The target is an actinomycete protein of the SsgA family, which regulates sporulation and cell division. The site is made mostly of loops, where exposed leucines lie among charged side chains.

Target sequence: MSHEEEFGFAFEERYRPLLAVLGVRPSTCRLTLTDEVLRVRFGPWLVLSPRHNVTGAEPSGPFSPLKAIGVHVSLADGGLTFGSSTTQGVCICFRRSVSGSEPLGLLRHPALTVTVEDPARLIALLTSESRPACP

The binder is a nanobody, which starts as: QVQLVESGGGLVQAGDSLRLSCAASGRTSDLIAMGWFRQAPGKERERVASIVVESGITDYADSVKGRFTISRDNAKRTLYLQMNTLKPEDTAVYYCAALDRYFRNYWGQGTQVTVSS

Backbone model:
Amino acid sequence: MSHEEEFGFAFEERYRPLLAVLGVRPSTCRLTLTDEVLRVRFGPWLVLSPRHNVTGAEPSGPFSPLKAIGVHVSLADGGLTFGSSTTQGVCICFRRSVSGSEPLGLLRHPALTVTVEDPARLIALLTSESRPACP
Amino acid sequence: QVQLVESGGGLVQAGDSLRLSCAASGRTSDLIAMGWFRQAPGKERERVASIVVESGITDYADSVKGRFTISRDNAKRTLYLQMNTLKPEDTAVYYCAALDRYFRNYWGQGTQVTVSS
């Protein structure tokens, strides 16, 4: 088996029914990190990036539910959020912006915030003293 | 609804430049992003360049970066693609595409670009 790390998403119970309507459930959400690839599945949404495209990661949150629960795009800076809870997340920054918020890929995102379980472990795996420019 | 009409395609030689235009009409105030796609025979359609309407932030496919420039004229509601240093590999039908704030997709009819050696 190749060396890979997997992260589930942390779900606040009160938002599960709303997220389930979007197809977002614990069983449909996973972040996978290998030596080569970062893959983030959030229900029907998918972000793929080469691992070397990640420039940094830092803790993020807490969040307002209106800005975090579900899929949110900042049109001002392009930030994308995959949110299943409001308490904490990880802002992952990219050298080359990624797609995944819509099928065309016209919206490009220089950063992705994810409300994964064990955010400290994810940050440790993604950084080697880099300083991300997450918004 | 939004309607997109491309123009400016044609037959050129390698090394030449060409400028594509895409005129947008209808409810263009709802558009949040626009871009150019291309499809060569036997290949999947691919994104060439994109621009976010409000911020002007652009992005390019690696194969065209440094050679192609996307821009938009707000007054005329026209999207442009300036294609410099054209290569035979750039031969494709080029499509204008747009995304509105309700995440609905709009496509133009396409314009053929053929680059001969």
């Amino acid at each position: 088996m190749s060396h890979e790390e997997e992260f589930g998403f942390a779900f606040e119970e009160r938002y599960r029914p709303l997220l389930a309507v979007l197809g977002v459930r614990p069983s449909t959400c996973r972040l996978t990190l290998t030596d080569e690839v970062l893959r983030v599945r959030f229900g029907p949404w998918l972000v793929l990036s080469p691992r070397h495209n990640v420039t940094g990661a830092e803790p993020s949150g807490p969040f307002s539910p209106l800005k975090a629960i579900g899929v949110h795009v900042s049109l001002a800076d392009g930030g994308l959020t995959f949110g299943s809870s409001t308490t904490q997340g990880v802002c992952i920054c990219f050298r080359r912006s990624v797609s995944g918020s819509e099928p065309l890929g016209l919206l490009r995102h220089p950063a992705l915030t994810v409300t994964v379980e064990d955010p400290a472990r994810l940050i440790a795996l993604l950084t080697s003293e880099s300083r991300p420019a997450c918004p | 609804q939004v309607q997109l009409v491309e123009s400016g395609g044609g037959l050129v030689q390698a090394g030449d430049s060409l400028r594509l235009s895409c005129a947008a009409s209808g409810r263009t105030s709802d558009l949040i992003a626009m871009g150019w796609f291309r499809q060569a025979p036997g290949k999947e359609r691919e994104r060439v360049a994109s621009i976010v309407v409000e911020s002007g932030i652009t992005d390019y496919a690696d194969s065209v970066k440094g050679r192609f420039t996307i821009s938009r004229d707000n007054a005329k509601r026209t999207l442009y693609l300036q294609m410099n240093t054209l290569k035979p590999e750039d031969t494709a039908v080029y499509y204008c595409a747009a995304l509105d704030r309700y995440f609905r997709n709009y496509w133009g009819q396409g314009t053929q670009v053929t680059v001969s050696s």

Numbering runs sequentially along each chain, not by an antibody scheme. All structures and binding outcomes here are a model's predictions, not measurements. Each round changes the binder and compares it with the reference, the best design so far.

## Round 1: position 103

What does a hydroxyl do in p.Phe103Tyr, where the CDR3 ring rests against target Glu102 and Leu107? Predicted binding is essentially unchanged. Tyrosine keeps both contacts, so the hydroxyl seems to add little.

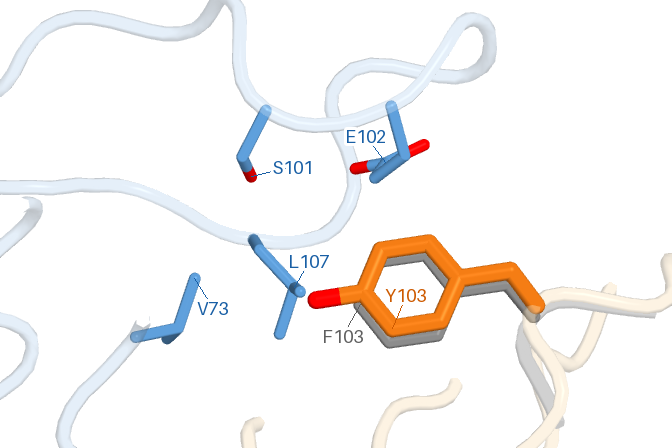
Here p.Phe103Tyr is shown near Glu102 and Leu107, with the old side chain gray, the new one orange and target residues blue. These views use one predicted model apiece and draw its polar contacts as dashes; the discussion ignores those that don't recur across predictions.

## Round 2: positions 33 and 54

What follows from p.Ala33Thr with p.Glu54Leu? Ala33 in CDR1 touches target Leu106, while Glu54 in CDR2 grazes target Leu75. The modelled interaction gets much weaker. No reliable binding arrangement emerges, and either change could be responsible.

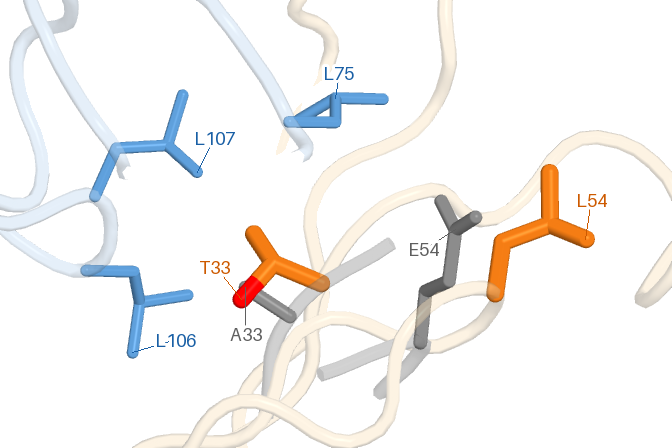
Both p.Ala33Thr and p.Glu54Leu appear with target Leu75, Leu106 and Leu107.

## Round 3: position 33

How does p.Ala33Ile fare, putting a larger hydrophobic group against target Leu106? It comes out far behind in the prediction. The complex cannot be placed with confidence, perhaps because alanine already fills the available space.

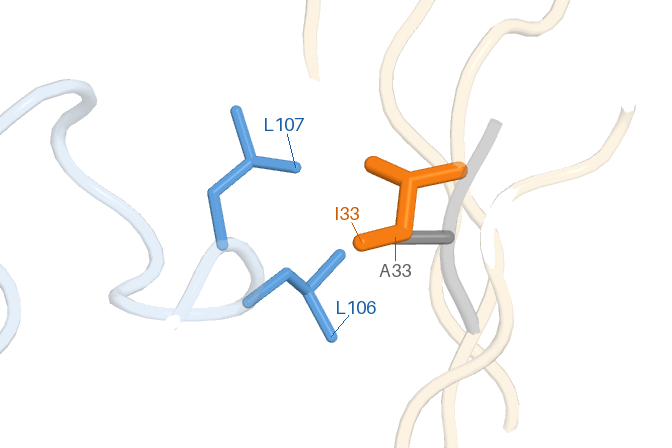
This view shows p.Ala33Ile beside target Leu106 and Leu107.

## Round 4: position 50

Ser50 in CDR2 also touches target Leu106, so what happens with p.Ser50Leu? Predicted binding is sharply reduced. The model finds no dependable fit; leucine matches its neighbor's chemistry but may be too bulky.

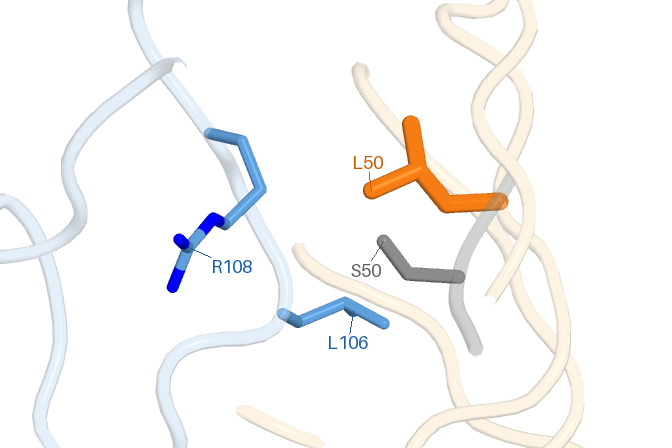
Target Leu106 and Arg108 are drawn around p.Ser50Leu.

## Round 5: position 50

What about p.Ser50Asp, which brings a charge to serine's contact with target Leu106? It is expected to hurt, plainly though less severely. Aspartate still touches Leu106, but a carboxylate probably pays for shedding water beside a hydrocarbon.

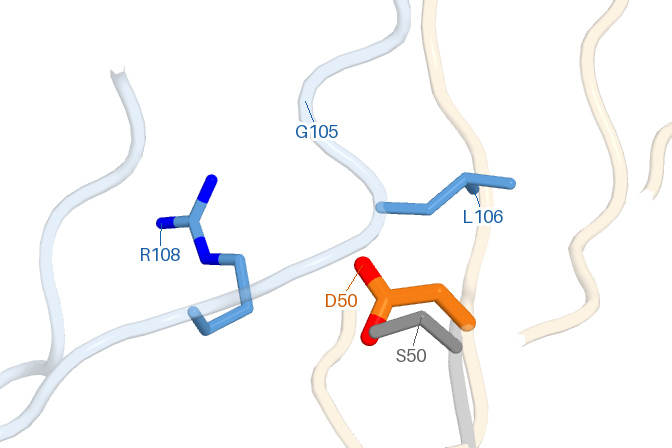
Here p.Ser50Asp sits with target Gly105, Leu106 and Arg108.

## Round 6: position 103

What if p.Phe103Met puts a flexible chain where the ring meets target Glu102 and Leu107? The prediction stays about level, and the starting design remains the reference. Methionine only brushes those residues, while binder Ile57 gains contact with target Asp77. The ring appears dispensable.

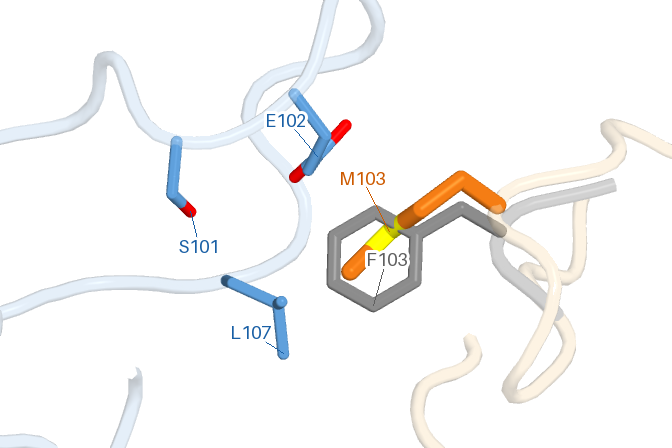
Target Ser101, Glu102 and Leu107 accompany p.Phe103Met.

## Round 7: position 33

What does p.Ala33Trp do to alanine's contact with target Leu106? This variant is predicted to bind far more weakly. As with isoleucine, no trustworthy complex forms in the model, which again suggests crowding.

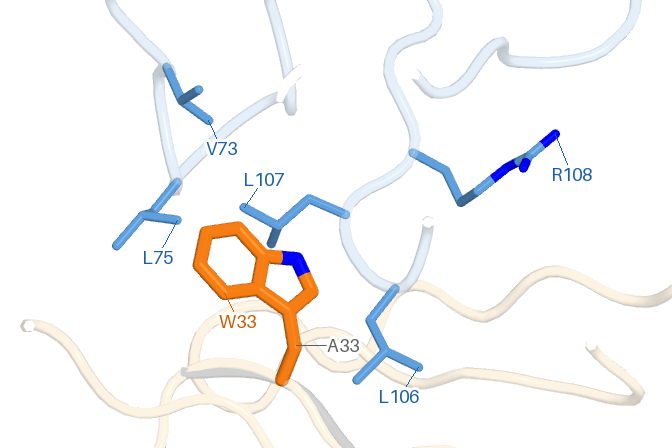
The p.Ala33Trp variant is laid onto the earlier design's pose, near target Leu75, Leu106 and Leu107.

## Round 8: position 50

How does p.Ser50Ile, branched close to the backbone, compare with serine against target Leu106? The modelled interaction gets much weaker. Its geometry is left uncertain, and isoleucine, like leucine, is probably too large.

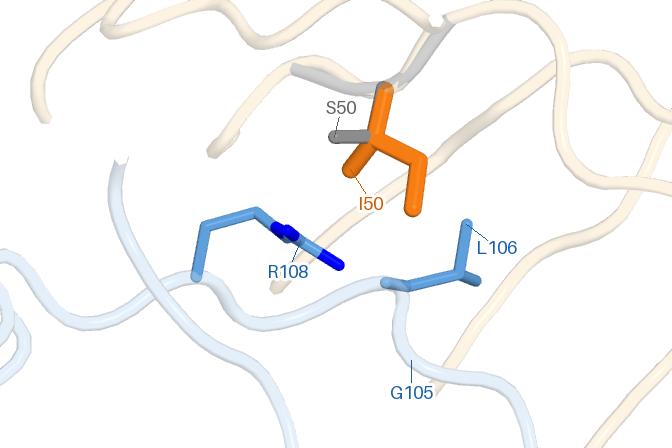
This close-up shows p.Ser50Ile with target Gly105, Leu106 and Arg108.

## Round 9: position 52

Val52 in CDR2 only skims target Leu75. What comes of swapping a methyl for a hydroxyl with p.Val52Thr? Predicted binding is clearly improved, and this design becomes the reference.

Thr52 lies against target Leu107. Binder Glu54 now presses on target Leu75 and Ala76, and binder Ser55 on target Asp77, although binder Arg47 loses its packing with target Arg108. Threonine keeps valine's shape, so its polarity may let CDR2 settle closer.

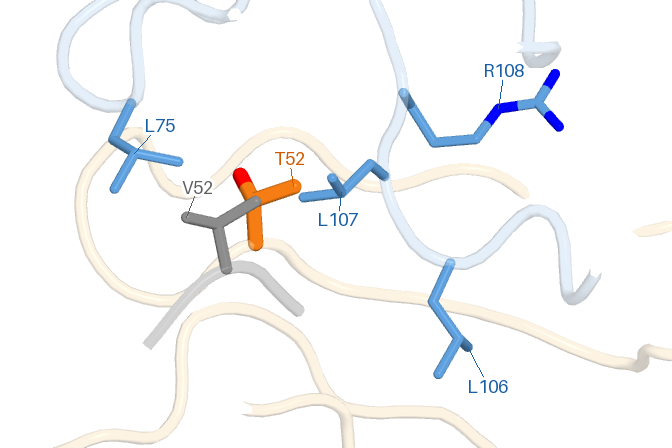
Target Leu75, Leu106, Leu107 and Arg108 surround p.Val52Thr.

## Round 10: positions 101 and 105

What happens when p.Arg101Gly and p.Asn105Ala trim CDR3? Arg101 has no lasting target contact, and Asn105 touches target Leu104. The pair falls far behind in the prediction.

Ala105 still touches Leu104, and binder Ser50 gains a hydrogen bond to the backbone of target Leu106. However, binder Ile32 and Glu54 leave target Leu75, and binder Thr52 leaves target Leu107. A looser CDR3 might shift the binder, but neither change is tested alone.

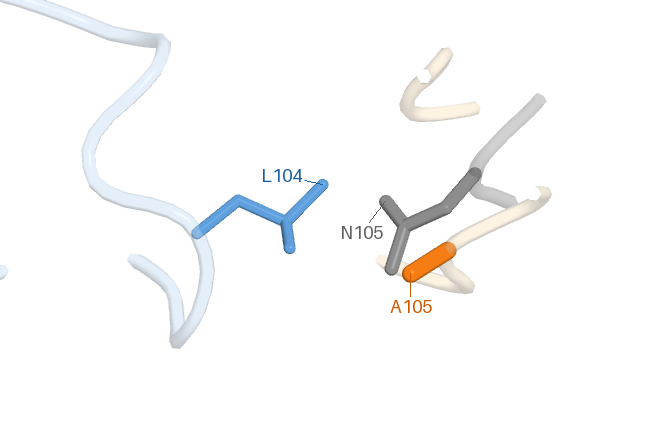
Here p.Asn105Ala is drawn with target Leu104.

## Round 11: positions 97 and 99

In CDR3, Ala97 grazes target Leu106, and Leu99 lies against target Glu102 and Leu107. How do p.Ala97Asp and p.Leu99Phe fare together? Predicted binding is greatly reduced. No convincing arrangement appears; a buried charge, an oversized ring or both could be the cause.

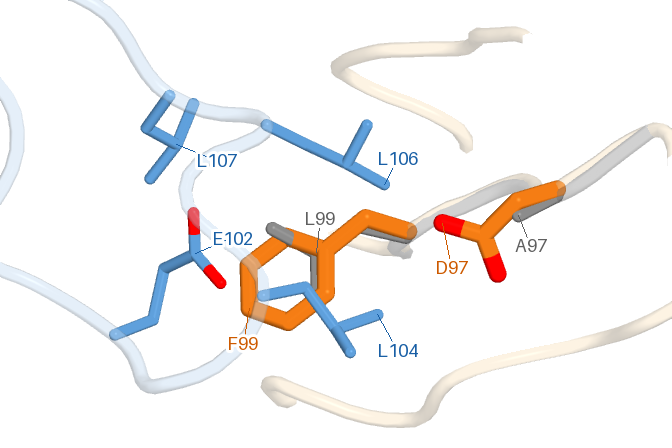
The variant with p.Leu99Phe and p.Ala97Asp is laid onto the earlier design's pose, near target Glu102, Leu104, Leu106 and Leu107.

## Round 12: position 99

What if p.Leu99Ile just moves the branch of the side chain touching target Glu102 and Leu107? The modelled interaction gets plainly weaker. Ile99 keeps Glu102 but trades Leu107 for Leu106, and binder Glu54 loses target Ala76. Shape seems to matter here as well as hydrophobicity.

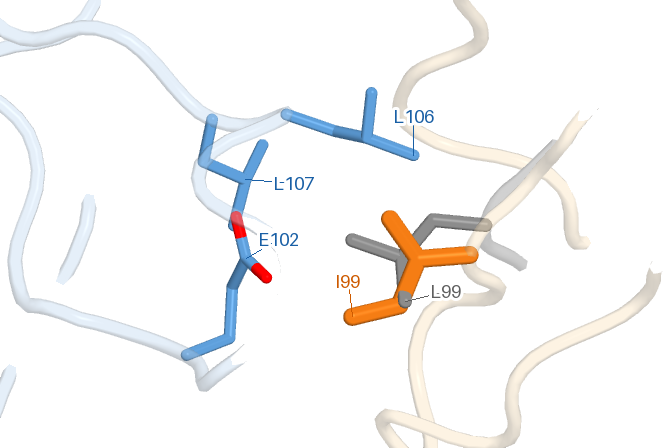
Target Glu102, Leu106 and Leu107 are shown around p.Leu99Ile.

## Round 13: positions 58 and 99

What do the smaller residues of p.Thr58Ser and p.Leu99Val bring? Thr58 in CDR2 brushes target Ser97, while Leu99 meets target Glu102 and Leu107. The design is predicted to bind much more weakly.

Ser58 makes no lasting contact, and Val99 keeps only Glu102. Binder Ala33 gains target Leu107 and binder Ser50 hydrogen-bonds to the target's Leu106 backbone, but the contacts lost in round 10 go again. Valine may be too short, though the serine could contribute.

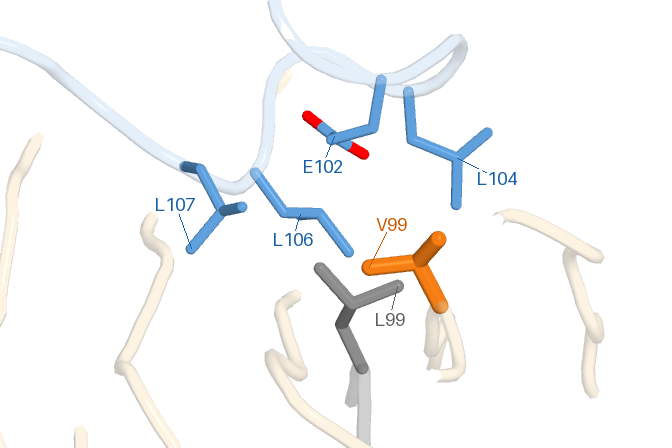
This view shows p.Leu99Val with target Glu102, Leu104, Leu106 and Leu107.

## Round 14: position 31

Leu31 in CDR1 has no steady contact with the target, so what does p.Leu31Ile do? It comes out clearly ahead in the prediction and becomes the reference, keeping Thr52. Ile31 makes no steady contact either, so contacts do not explain the gain.

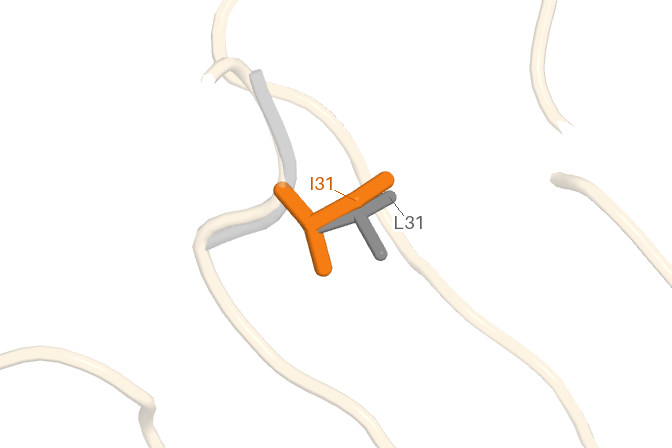
The change p.Leu31Ile is shown with no target residue close enough to draw.

## Round 15: positions 50 and 54

How does the reference take p.Ser50Asp with p.Glu54Leu? Ser50 touches target Leu106, and Glu54 now touches target Leu75 and Ala76. The combination is expected to hurt badly. No reliable complex emerges. Aspartate alone cost less in round 5, which casts suspicion on the leucine, though the reference has since changed.

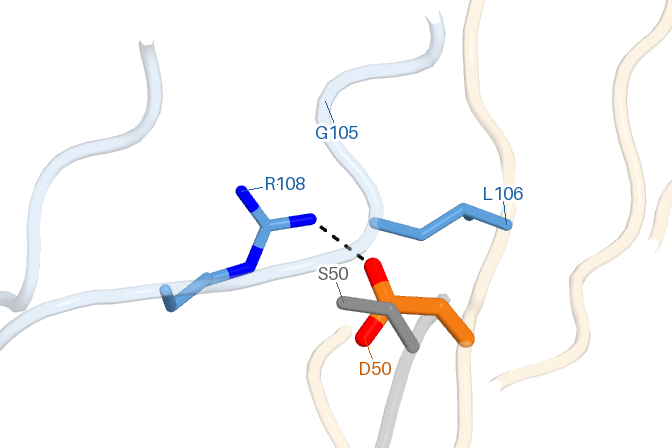
Here p.Ser50Asp appears beside target Gly105, Leu106 and Arg108.

## Round 16: positions 55 and 101

Ser55 rests on target Asp77, and Arg101 has no steady partner. What follows from p.Ser55Gly with p.Arg101Ile? Predicted binding is heavily reduced.

Gly55 merely skims target Leu75 and Ala76, and Ile101 finds no lasting contact. Binder Thr52 loses target Leu107, and binder Ile57 loses target Arg108 and Pro110. Glycine may loosen CDR2, but this round cannot separate the changes.

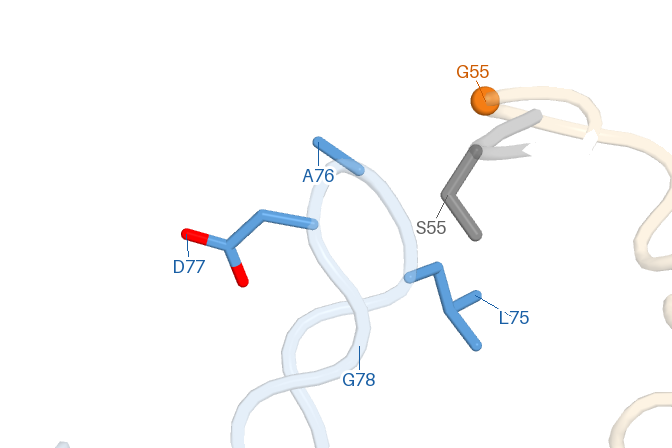
Target Leu75, Ala76, Asp77 and Gly78 are drawn with p.Ser55Gly.

## Round 17: positions 50 and 101

What about p.Ser50Thr with p.Arg101Ile, given that Ser50 touches target Leu106 and Arg101 has no steady contact? The modelled interaction gets clearly stronger, and both changes enter the reference.

Thr50 stays on Leu106, and Ile101 grazes target Leu75. Binder Arg47 gains a hydrogen bond to the target's Leu104 backbone and packs against its Gly105. Binder Leu99 adds target Leu106, while binder Phe37 loses target Leu104. Threonine may fill a small gap while keeping a hydroxyl, though neither change can be credited alone. Ile101's presence here also makes glycine the likelier problem in round 16.

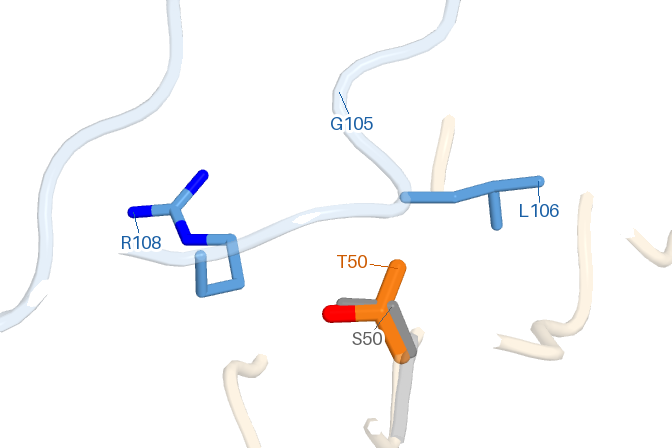
This close-up shows p.Ser50Thr with target Gly105, Leu106 and Arg108.

## What the target wants

The best design carries p.Leu31Ile, p.Ser50Thr, p.Val52Thr and p.Arg101Ile. It is predicted to bind far more tightly than the starting design, with a confidently modelled interface.

Its sequence is: QVQLVESGGGLVQAGDSLRLSCAASGRTSDIIAMGWFRQAPGKERERVATITVESGITDYADSVKGRFTISRDNAKRTLYLQMNTLKPEDTAVYYCAALDIYFRNYWGQGTQVTVSS

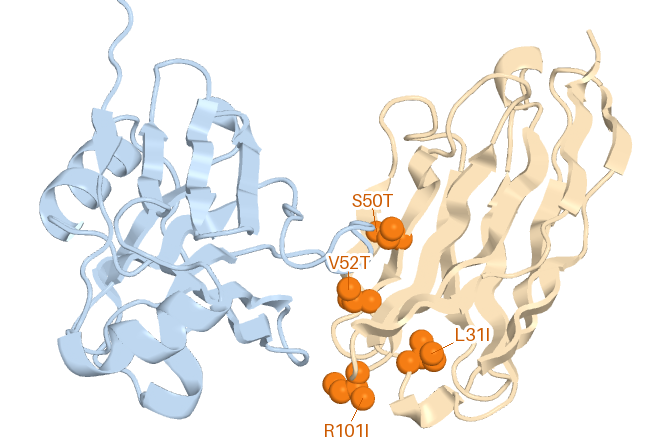
The final complex is shown with the target pale blue, the binder pale orange and side chains that differ from the start as orange spheres.

The predictions favor a close fit around the target's leucines. Binder Ala33, Phe37, Thr50 and Leu99 cover Leu106; Ile32, Thr52, Leu99 and Phe103 meet Leu107; Asn105 and Trp107 touch Leu104; and Ile32 and Glu54 reach Leu75. Binder Asp59 forms salt bridges with target Arg96 and Arg108, and binder Asp62 with Arg96, although no round tests these acids.

On the binder, the predictions favor alanine at 33, a small hydroxyl-bearing residue at 50, threonine at 52, leucine at 99 and isoleucine at 31. Position 103 accepts phenylalanine, tyrosine or methionine. They disfavor bulk at 33 or 50, aspartate at 50 and isoleucine at 99. Keeping Glu54, Ser55, Ala97 and Asn105 also looks prudent, though that evidence comes only from paired changes.